# Fitting a minibinder to corrinoid adenosyltransferase

This site on bacterial corrinoid adenosyltransferase poses a mixed chemical problem. Its helices carry glycines and hydrophobic side chains beside acidic ones, while nearby loops present backbone groups and positive charges. A binder has to cover the nonpolar surface without leaving buried polar groups unpaired.

Target sequence: MGYRLSKIYTRTGDNGTTGISGTQRVPKDDPRINIIGSVDELNSFIGLILSEELPDPARETLIEIQHRLFDLGGELSMPGHVVLQQTSVDVLEAELDRMNDELDPLENFILPGGSRAASICHIARSVARRAERGIVTLQNKEDVSPVLCAYLNRLSDLLFVMARSLNKHAGQADVLWQQKKLD

Starting 72-residue minibinder: SLLALVAAAFYMFYRFEYFGSDPEEFKRQFDAYYEYVKKEIEEAGGDSEELKKLMELLEEVHKEAQEYLKEQ

A model of the two together, with the target as the first chain:
Amino acid sequence: MGYRLSKIYTRTGDNGTTGISGTQRVPKDDPRINIIGSVDELNSFIGLILSEELPDPARETLIEIQHRLFDLGGELSMPGHVVLQQTSVDVLEAELDRMNDELDPLENFILPGGSRAASICHIARSVARRAERGIVTLQNKEDVSPVLCAYLNRLSDLLFVMARSLNKHAGQADVLWQQKKLD
Amino acid sequence: SLLALVAAAFYMFYRFEYFGSDPEEFKRQFDAYYEYVKKEIEEAGGDSEELKKLMELLEEVHKEAQEYLKEQ
């Protein structure tokens, strides 16, 4: 009959290890664990963008992304099982193209910034790229679906375009980089 | 898909193990999710090897979570 009584924490992870499917314990700094953490951080930043005022299409896209990032985390947590599908990448491409069609071509590099929502998009983009690098490293050691890299790579492209789209929505200019003149 | 639901259960638990707080709230939510996915697998209408493997994976993560929470 016993239940957990007065403690609200456990010590199972205190030795610097954690679980993964298949009953294997691994160090908390294991490459797979690092990617899972980055995906969770990315999803949290997507949630932060969603706390801003957004056009309905952008909001709907970001909500879909949060669900797919959860699927991606699940696939990483269950090695040997494929969850995320190519159709999810195709959805990102379609939304990316739609937003990009309404933007003027860039003539210069831009700095990350502008509206609050756009700035968070640039942060999330950096985290997506870090998670992608982690998966590339993992693929060298394990059989990992190529869809995961494709999704994160495309998501980083989408977040760049969305930052521009959200700046336009907010009446903010993208911040242009002014290259220092070399003499 | 049913595989996605089972994978989400693993992610929920290992996410809680890495970053979680409030074990009682987690237990309540995770047990409810476990029952939901279990029902979905059973209603898929099968004794196929695929559905049996999905149920075994779901039971594995549920057992791991219960043992983790008990050791608190």

All structures and outcomes here are computed, and no experiment supports the statements about binding. Each mutant is made from, and compared with, the incumbent, meaning the best binder so far.

## The first binder helix and its surroundings

What does A8M/Y18K do to the starting design?

Prediction: Affinity is expected to stay about the same, so the starting design remains the incumbent. Binder Met8 and Lys18 touch target Phe70 and Ile33, respectively, as their predecessors do. Both positions seem to tolerate a long, flexible side chain.

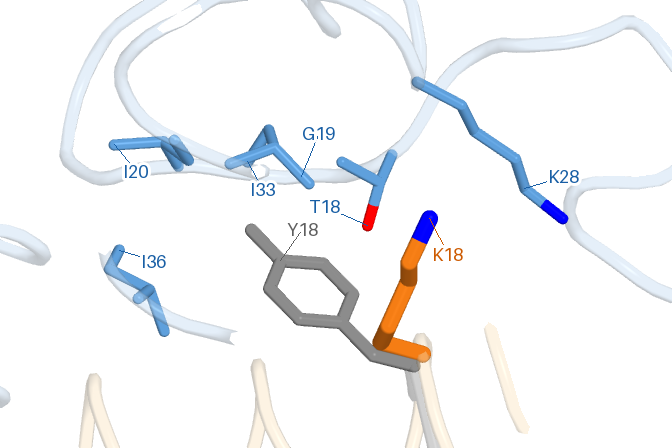
Y18K is shown near target Lys28 and Ile33, with the old side chain gray, the new one orange and target residues blue. These views use one predicted model apiece and draw its polar contacts as dashes; the text goes by what most predictions agree on, which may be fewer bonds.

How does F10I/Y11L/Y18V fare?

Prediction: This mutant is computed to be unfavorable, and it cannot be placed reliably on the target. In the incumbent, Phe10 covers target Ser21, Ser77 and Met78, Tyr11 lies over target Phe70, Gly73 and Gly74, and Tyr18 meets target Ile33. Smaller aliphatic groups may cover this surface poorly, particularly where glycines leave room for a flat ring.

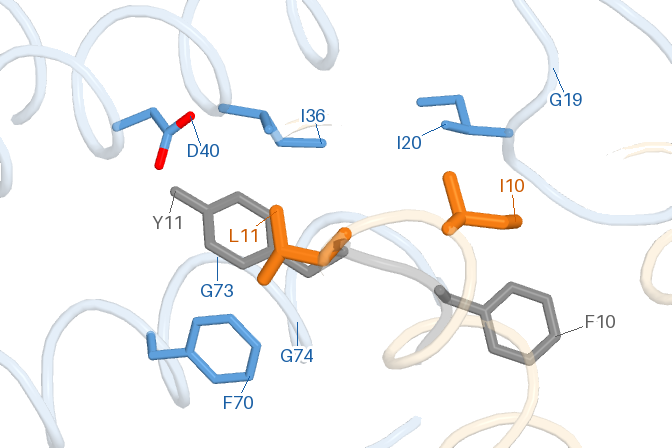
F10I/Y11L is shown with target Ile20, Phe70, Gly73 and Gly74.

What follows from A7I/M12R/E17K?

Prediction: These mutations are expected to reduce affinity, and no dependable binding mode emerges. Isoleucine may crowd target Gly74, while arginine puts charge where binder Met12 touches target Phe70. Lysine also cannot reproduce the salt bridge from binder Glu17 to target Arg25, but the three effects cannot be separated.

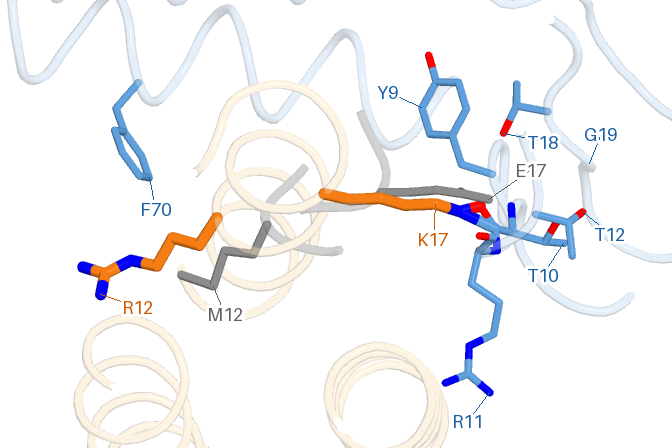
M12R/E17K appears with target Thr18, Gly19 and Phe70.

How does Y11S/E24S compare?

Prediction: The pair is computed to be unfavorable, leaving the binder's placement uncertain. Binder Glu24 has no steady target contact, so the likelier cause is removal of the Tyr11 ring from target Phe70, Gly73 and Gly74.

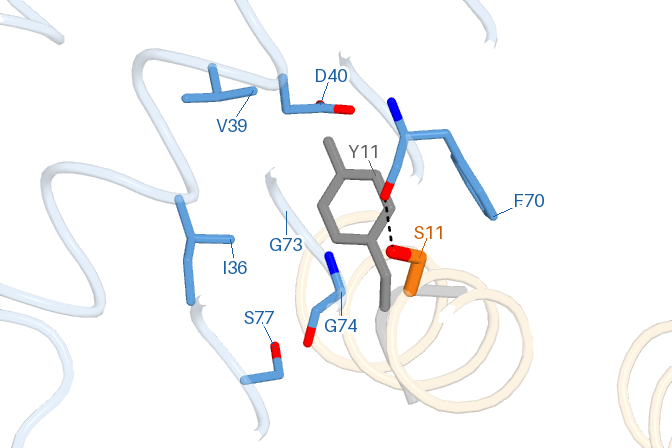
Y11S is drawn beside target Phe70, Gly73 and Gly74.

What happens with A4K/A8V/R15E?

Prediction: Reduced affinity is expected, with no trustworthy model of the complex. Binder Arg15 forms a salt bridge with target Asp40, which glutamate would probably repel. Added bulk could also matter, since binder Ala4 grazes target Asp71 and Val83, and Ala8 rests on target Phe70.

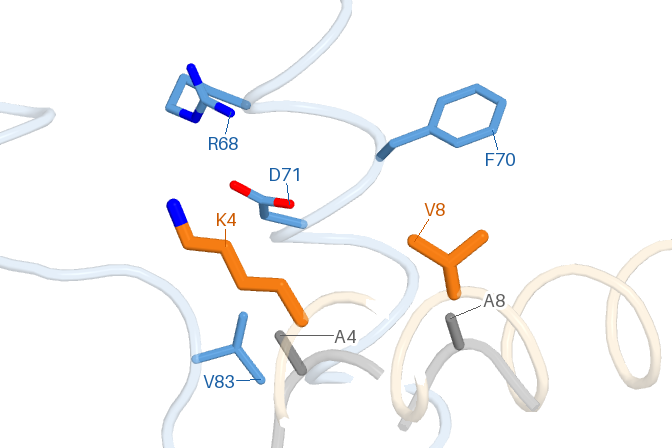
A4K/A8V is shown with target Phe70, Asp71 and Val83.

What is the effect of Y14D/Y68L?

Prediction: It is computed to be unfavorable, and the binder finds no convincing position. Binder Tyr14 only brushes target Gly19 and Ser77, but aspartate there may be costly to shield from water. Replacing Tyr68, on the binder's third helix, could also weaken its packing against target Thr12.

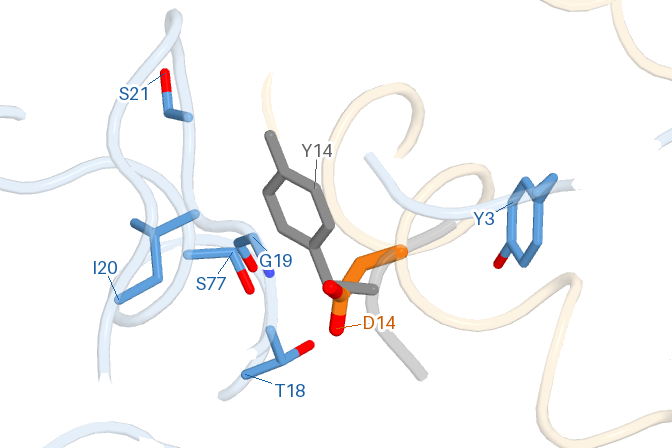
Y14D appears near target Gly19, Ile20 and Ser77.

## The binder's ends and central face

How does the binder respond to L3E/Q72V?

Prediction: Little change in affinity is expected, and the incumbent stays. Binder Glu3 keeps leucine's contact with target His81 but loses Val83, while binder Val72 gives up glutamine's contact with target Thr10. The binder shifts and its Val6 reaches target Met78, suggesting that these terminal contacts are dispensable or easily offset.

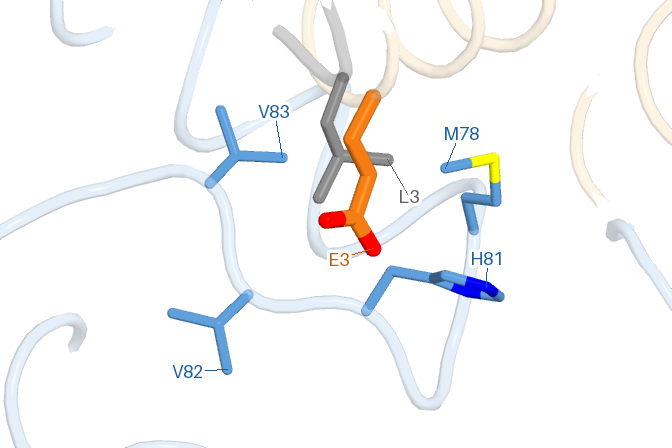
L3E is drawn with target Met78, His81 and Val83.

What does Y14I/Y18L do?

Prediction: This mutant is expected to enhance affinity greatly and becomes the incumbent. Where binder Tyr14 makes only glancing contact, Ile14 packs against target Gly19, Ile20, Ile36 and Ser77. Binder Leu18 retains target Ile33 and adds Lys28. The compact, branched isoleucine plausibly fits better between the target's loop and helices, although neither mutation is tested alone.

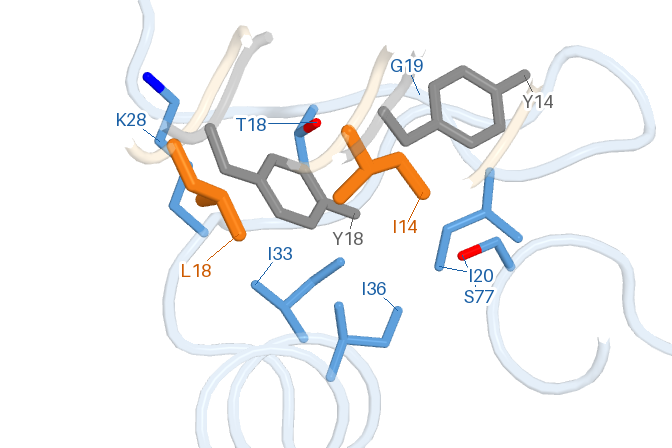
Y14I/Y18L is shown among target Ile20, Lys28, Ile33, Ile36 and Ser77.

Where does F10Y/L18F/E60A stand?

Prediction: It is computed to be roughly neutral and is not retained. Binder Tyr10 trades target Ser21 for Leu5 while keeping Ser77 and Met78, and binder Phe18 preserves the contacts with target Lys28 and Ile33. Binder Ala60 loses glutamate's hydrogen bonds to the backbone of target Gly22 and Thr23, which therefore seem inessential here.

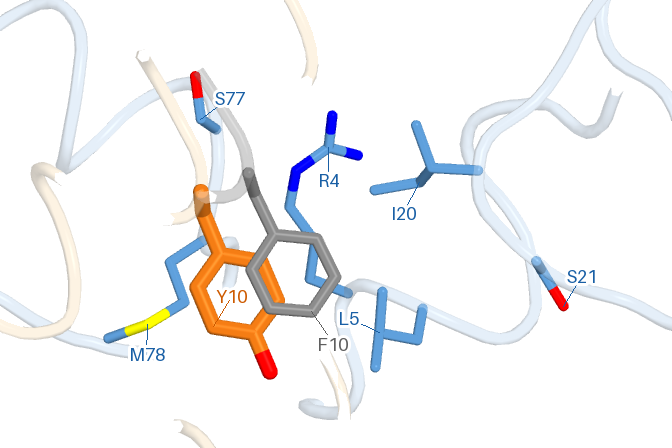
F10Y appears with target Leu5, Ser21, Ser77 and Met78.

What comes of A7W/F10H?

Prediction: A large reduction in affinity is expected, with no reliable bound arrangement. Binder Ala7 sits against target Gly74 and Met78, probably leaving too little room for tryptophan. Histidine also offers target Met78 a smaller, more polar ring than binder Phe10 does.

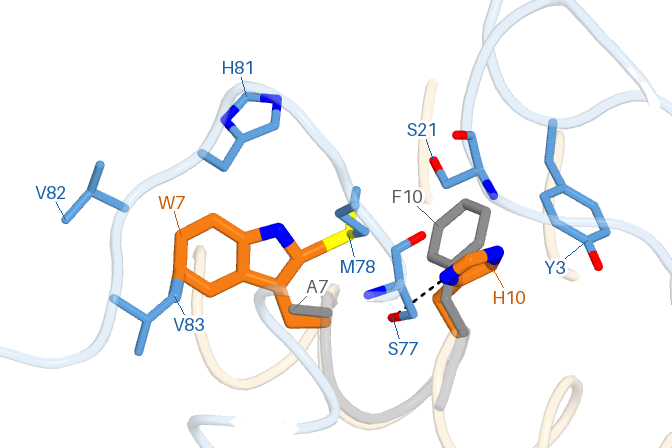
A7W/F10H is drawn near target Ser77, Met78 and His81.

How does A7P/A8R/Y68F perform?

Prediction: The combination is computed to be unfavorable. Binder Arg8 gains a salt bridge to target Asp71 but approaches the target's like-charged Arg68. Binder Pro7 adds target Val83, binder Phe68 moves from target Thr12 to Thr10, and binder Leu3 loses target Met78, His81 and Val83. Repulsion, or helix distortion by proline, may outweigh the new contacts.

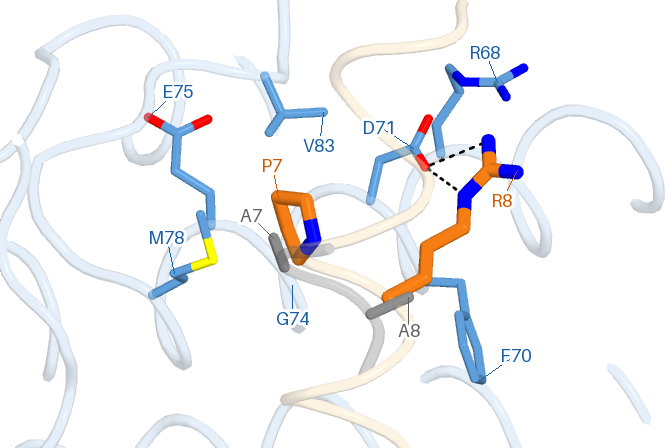
A7P/A8R is shown with target Arg68, Phe70, Asp71 and Gly74.

What about F10T/M12F?

Prediction: This pair is expected to reduce affinity sharply. Binder Thr10 still touches target Ser21 and Ser77 but no longer reaches Met78, whereas binder Phe12 keeps methionine's contact with target Phe70. Lost aromatic cover over target Met78 is a plausible cause, though a cost from the bulkier Phe12 cannot be excluded.

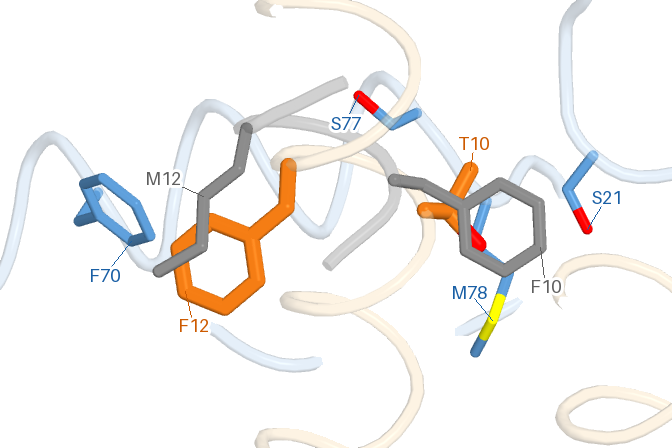
F10T/M12F appears beside target Ser21, Phe70, Ser77 and Met78.

## The target loop around Arg25

What does E17D/L18E/E60T bring?

Prediction: The result is computed to be strongly unfavorable. Binder Asp17 loses glutamate's hydrogen bonds to target Thr18 and Gly19 and its salt bridge to Arg25. Binder Glu18 abandons target Lys28 and Ile33, and binder Thr60 exchanges backbone hydrogen bonds for packing on target Ile20. The binder shifts, drawing its Ile14 off target Gly19 and Ile20. Shorter reach and an acid facing a hydrophobic patch may both contribute.

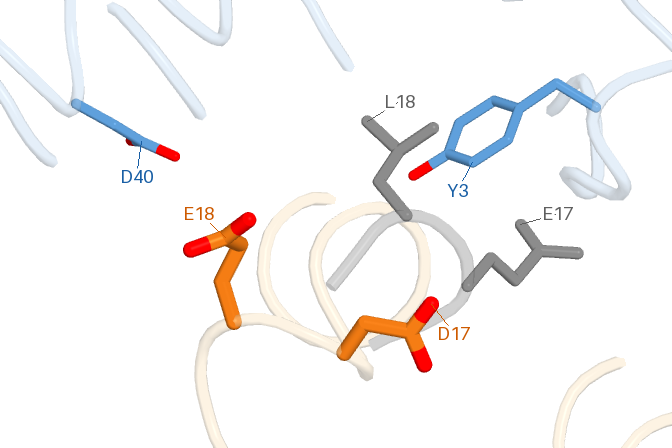
E17D/L18E is shown with target Tyr3 and Asp40, the old binder overlaid on the new pose.

How does F10Y/I14Y/E17D turn out?

Prediction: Affinity is expected to fall steeply. Binder Tyr14 keeps target Ile36 and adds Ile33 but loses Gly19, Ile20 and Ser77, while binder Tyr10 holds only target Met78. Binder Asp17 preserves the hydrogen bonds but not the bridge to target Arg25. Because an earlier mutant tolerates F10Y, the other two mutations are the stronger suspects.

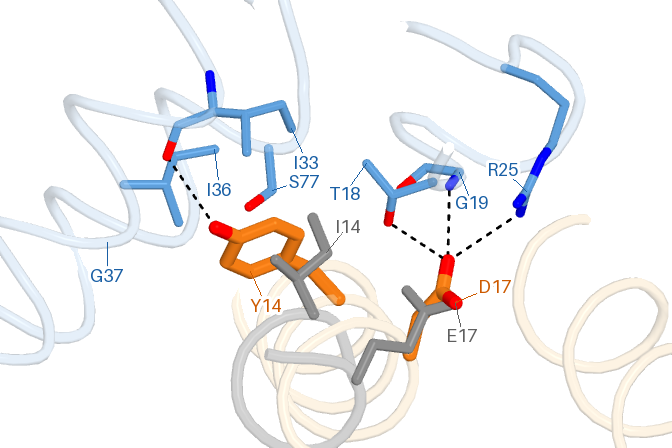
I14Y/E17D is drawn with target Thr18, Gly19, Arg25 and Ile36.

What is the outcome of E17R/L18Y/S21G?

Prediction: This mutant is computed to be favorable and takes over as the incumbent. In a shifted pose, binder Arg17 gives up the salt bridge but hydrogen-bonds to the backbone of target Thr23 and Gln24 and lies against Arg25. Binder Tyr18 keeps target Lys28 and Ile33 and adds packing and a backbone hydrogen bond at Val26. These gains may outweigh repulsion between the arginines. Binder position 21 has no steady target contact before or after, though glycine could help its loop adjust.

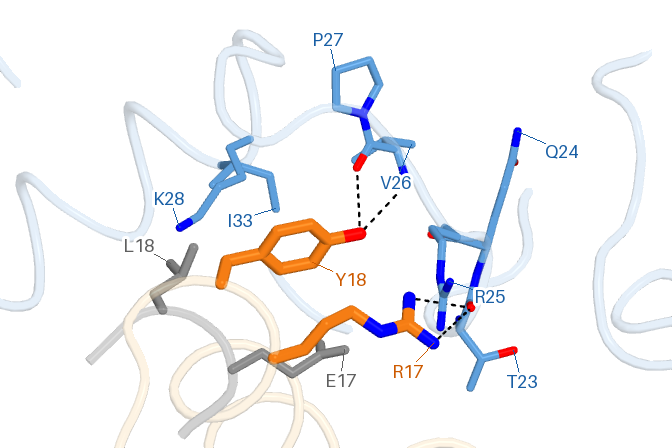
E17R/L18Y appears with target Thr23, Gln24, Arg25, Val26 and Ile33.

How does R17E/F19V/E64F compare?

Prediction: Greatly reduced affinity is expected, even though binder Glu17 restores the bridge to target Arg25. Binder Val19 loses phenylalanine's packing on target Ile33, Ile36 and Gly37, and binder Phe64 only skims target Ile20 and Thr23. As the binder moves, its Tyr18 loses the hydrogen bond to target Val26. The recovered charge pair apparently cannot offset these losses.

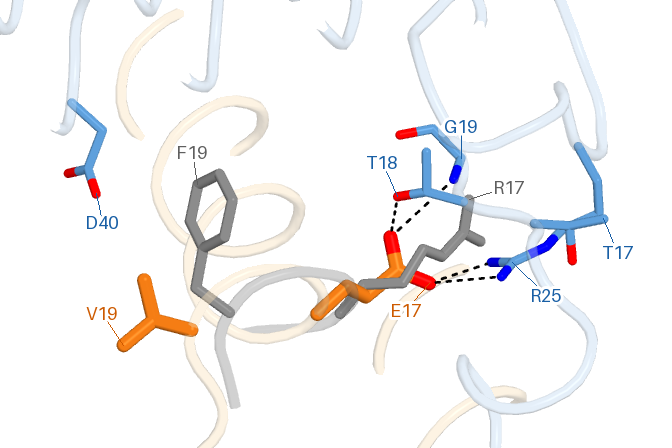
R17E/F19V is shown with target Thr18, Arg25 and Asp40, the old binder overlaid on the new pose.

## The target helices and the His81 loop

What does Y11Q/R15Y do?

Prediction: It is computed to be highly unfavorable. Binder Gln11 still meets target Phe70, Gly73 and Gly74 and adds a hydrogen bond to the Phe70 backbone, but loses Ile36. Binder Tyr15 packs on target Ile36 and Asp40 without arginine's salt bridge. Losing the ring at 11, the charge at 15, or both probably explains the result.

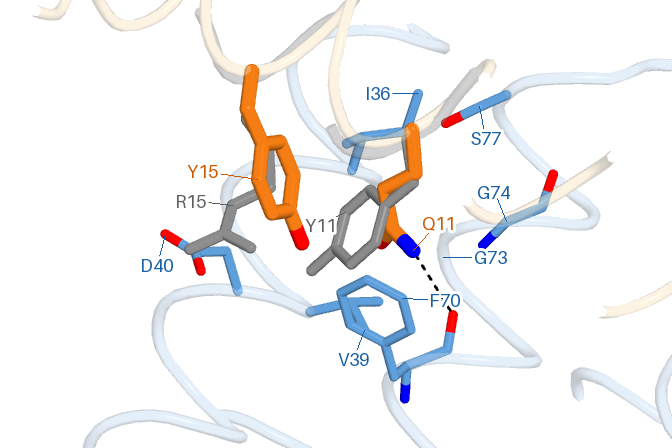
Y11Q/R15Y is drawn with target Ile36, Asp40, Phe70 and Gly73.

What follows from L57H/E64V?

Prediction: Affinity is expected to be essentially unchanged, so the incumbent stays. Binder His57 replaces packing on target His81 with a hydrogen bond and also touches Met78. The binder shifts, its position 64 trades target Thr23 for Tyr9, and its Glu60 loses a hydrogen bond to target Ser21. Gains and losses seem to cancel.

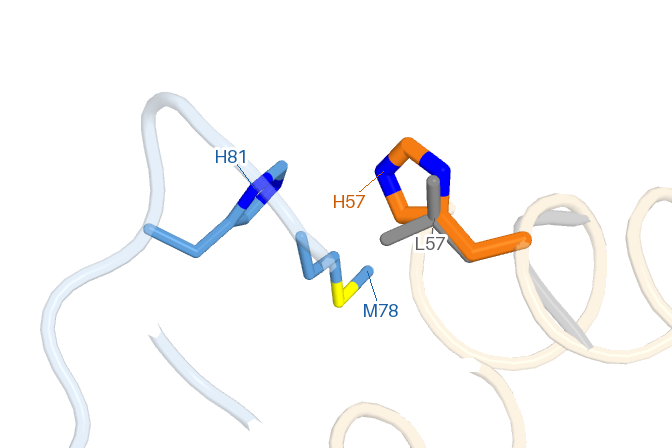
L57H appears with target Met78 and His81, the old binder overlaid on the new pose.

## The whole interface

The best design carries Y14I/E17R/S21G, with binder position 18 back at tyrosine, and is expected to have far higher affinity than the start.

Final sequence: SLLALVAAAFYMFIRFRYFGGDPEEFKRQFDAYYEYVKKEIEEAGGDSEELKKLMELLEEVHKEAQEYLKEQ

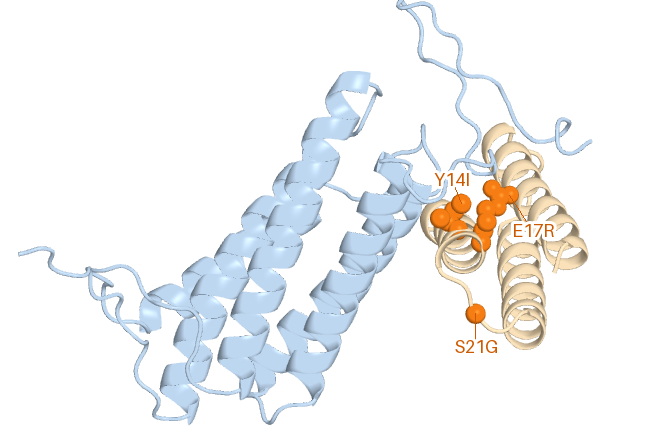
The final complex shows the target in pale blue and the binder in pale orange, with side chains that differ from the start as orange spheres.

The predictions favor an interface carried by the binder's first helix, although each preference is inferred from combined mutations. They favor small Ala7 against target Gly74, an aromatic ring at 10 over target Met78, Tyr11 across target Phe70, Gly73 and Gly74, and branched Ile14 against target Ile36 and Ser77. Binder Tyr18 and Phe19 cover the patch around target Ile33, with 18 accepting several side chains that offer nonpolar surface.

Among polar contacts, the predictions favor binder Arg15 paired with target Asp40, and a long side chain at 17 that reaches the target's loop backbone, best seen as arginine alongside Tyr18 and Gly21. Binder positions 3, 57, 60, 64 and 72 appear more forgiving. The computed outcomes argue against bulk or proline at 7, loss of the rings at 10, 11 or 19, acids at 14, 15 or 18, and shortening 17 to aspartate.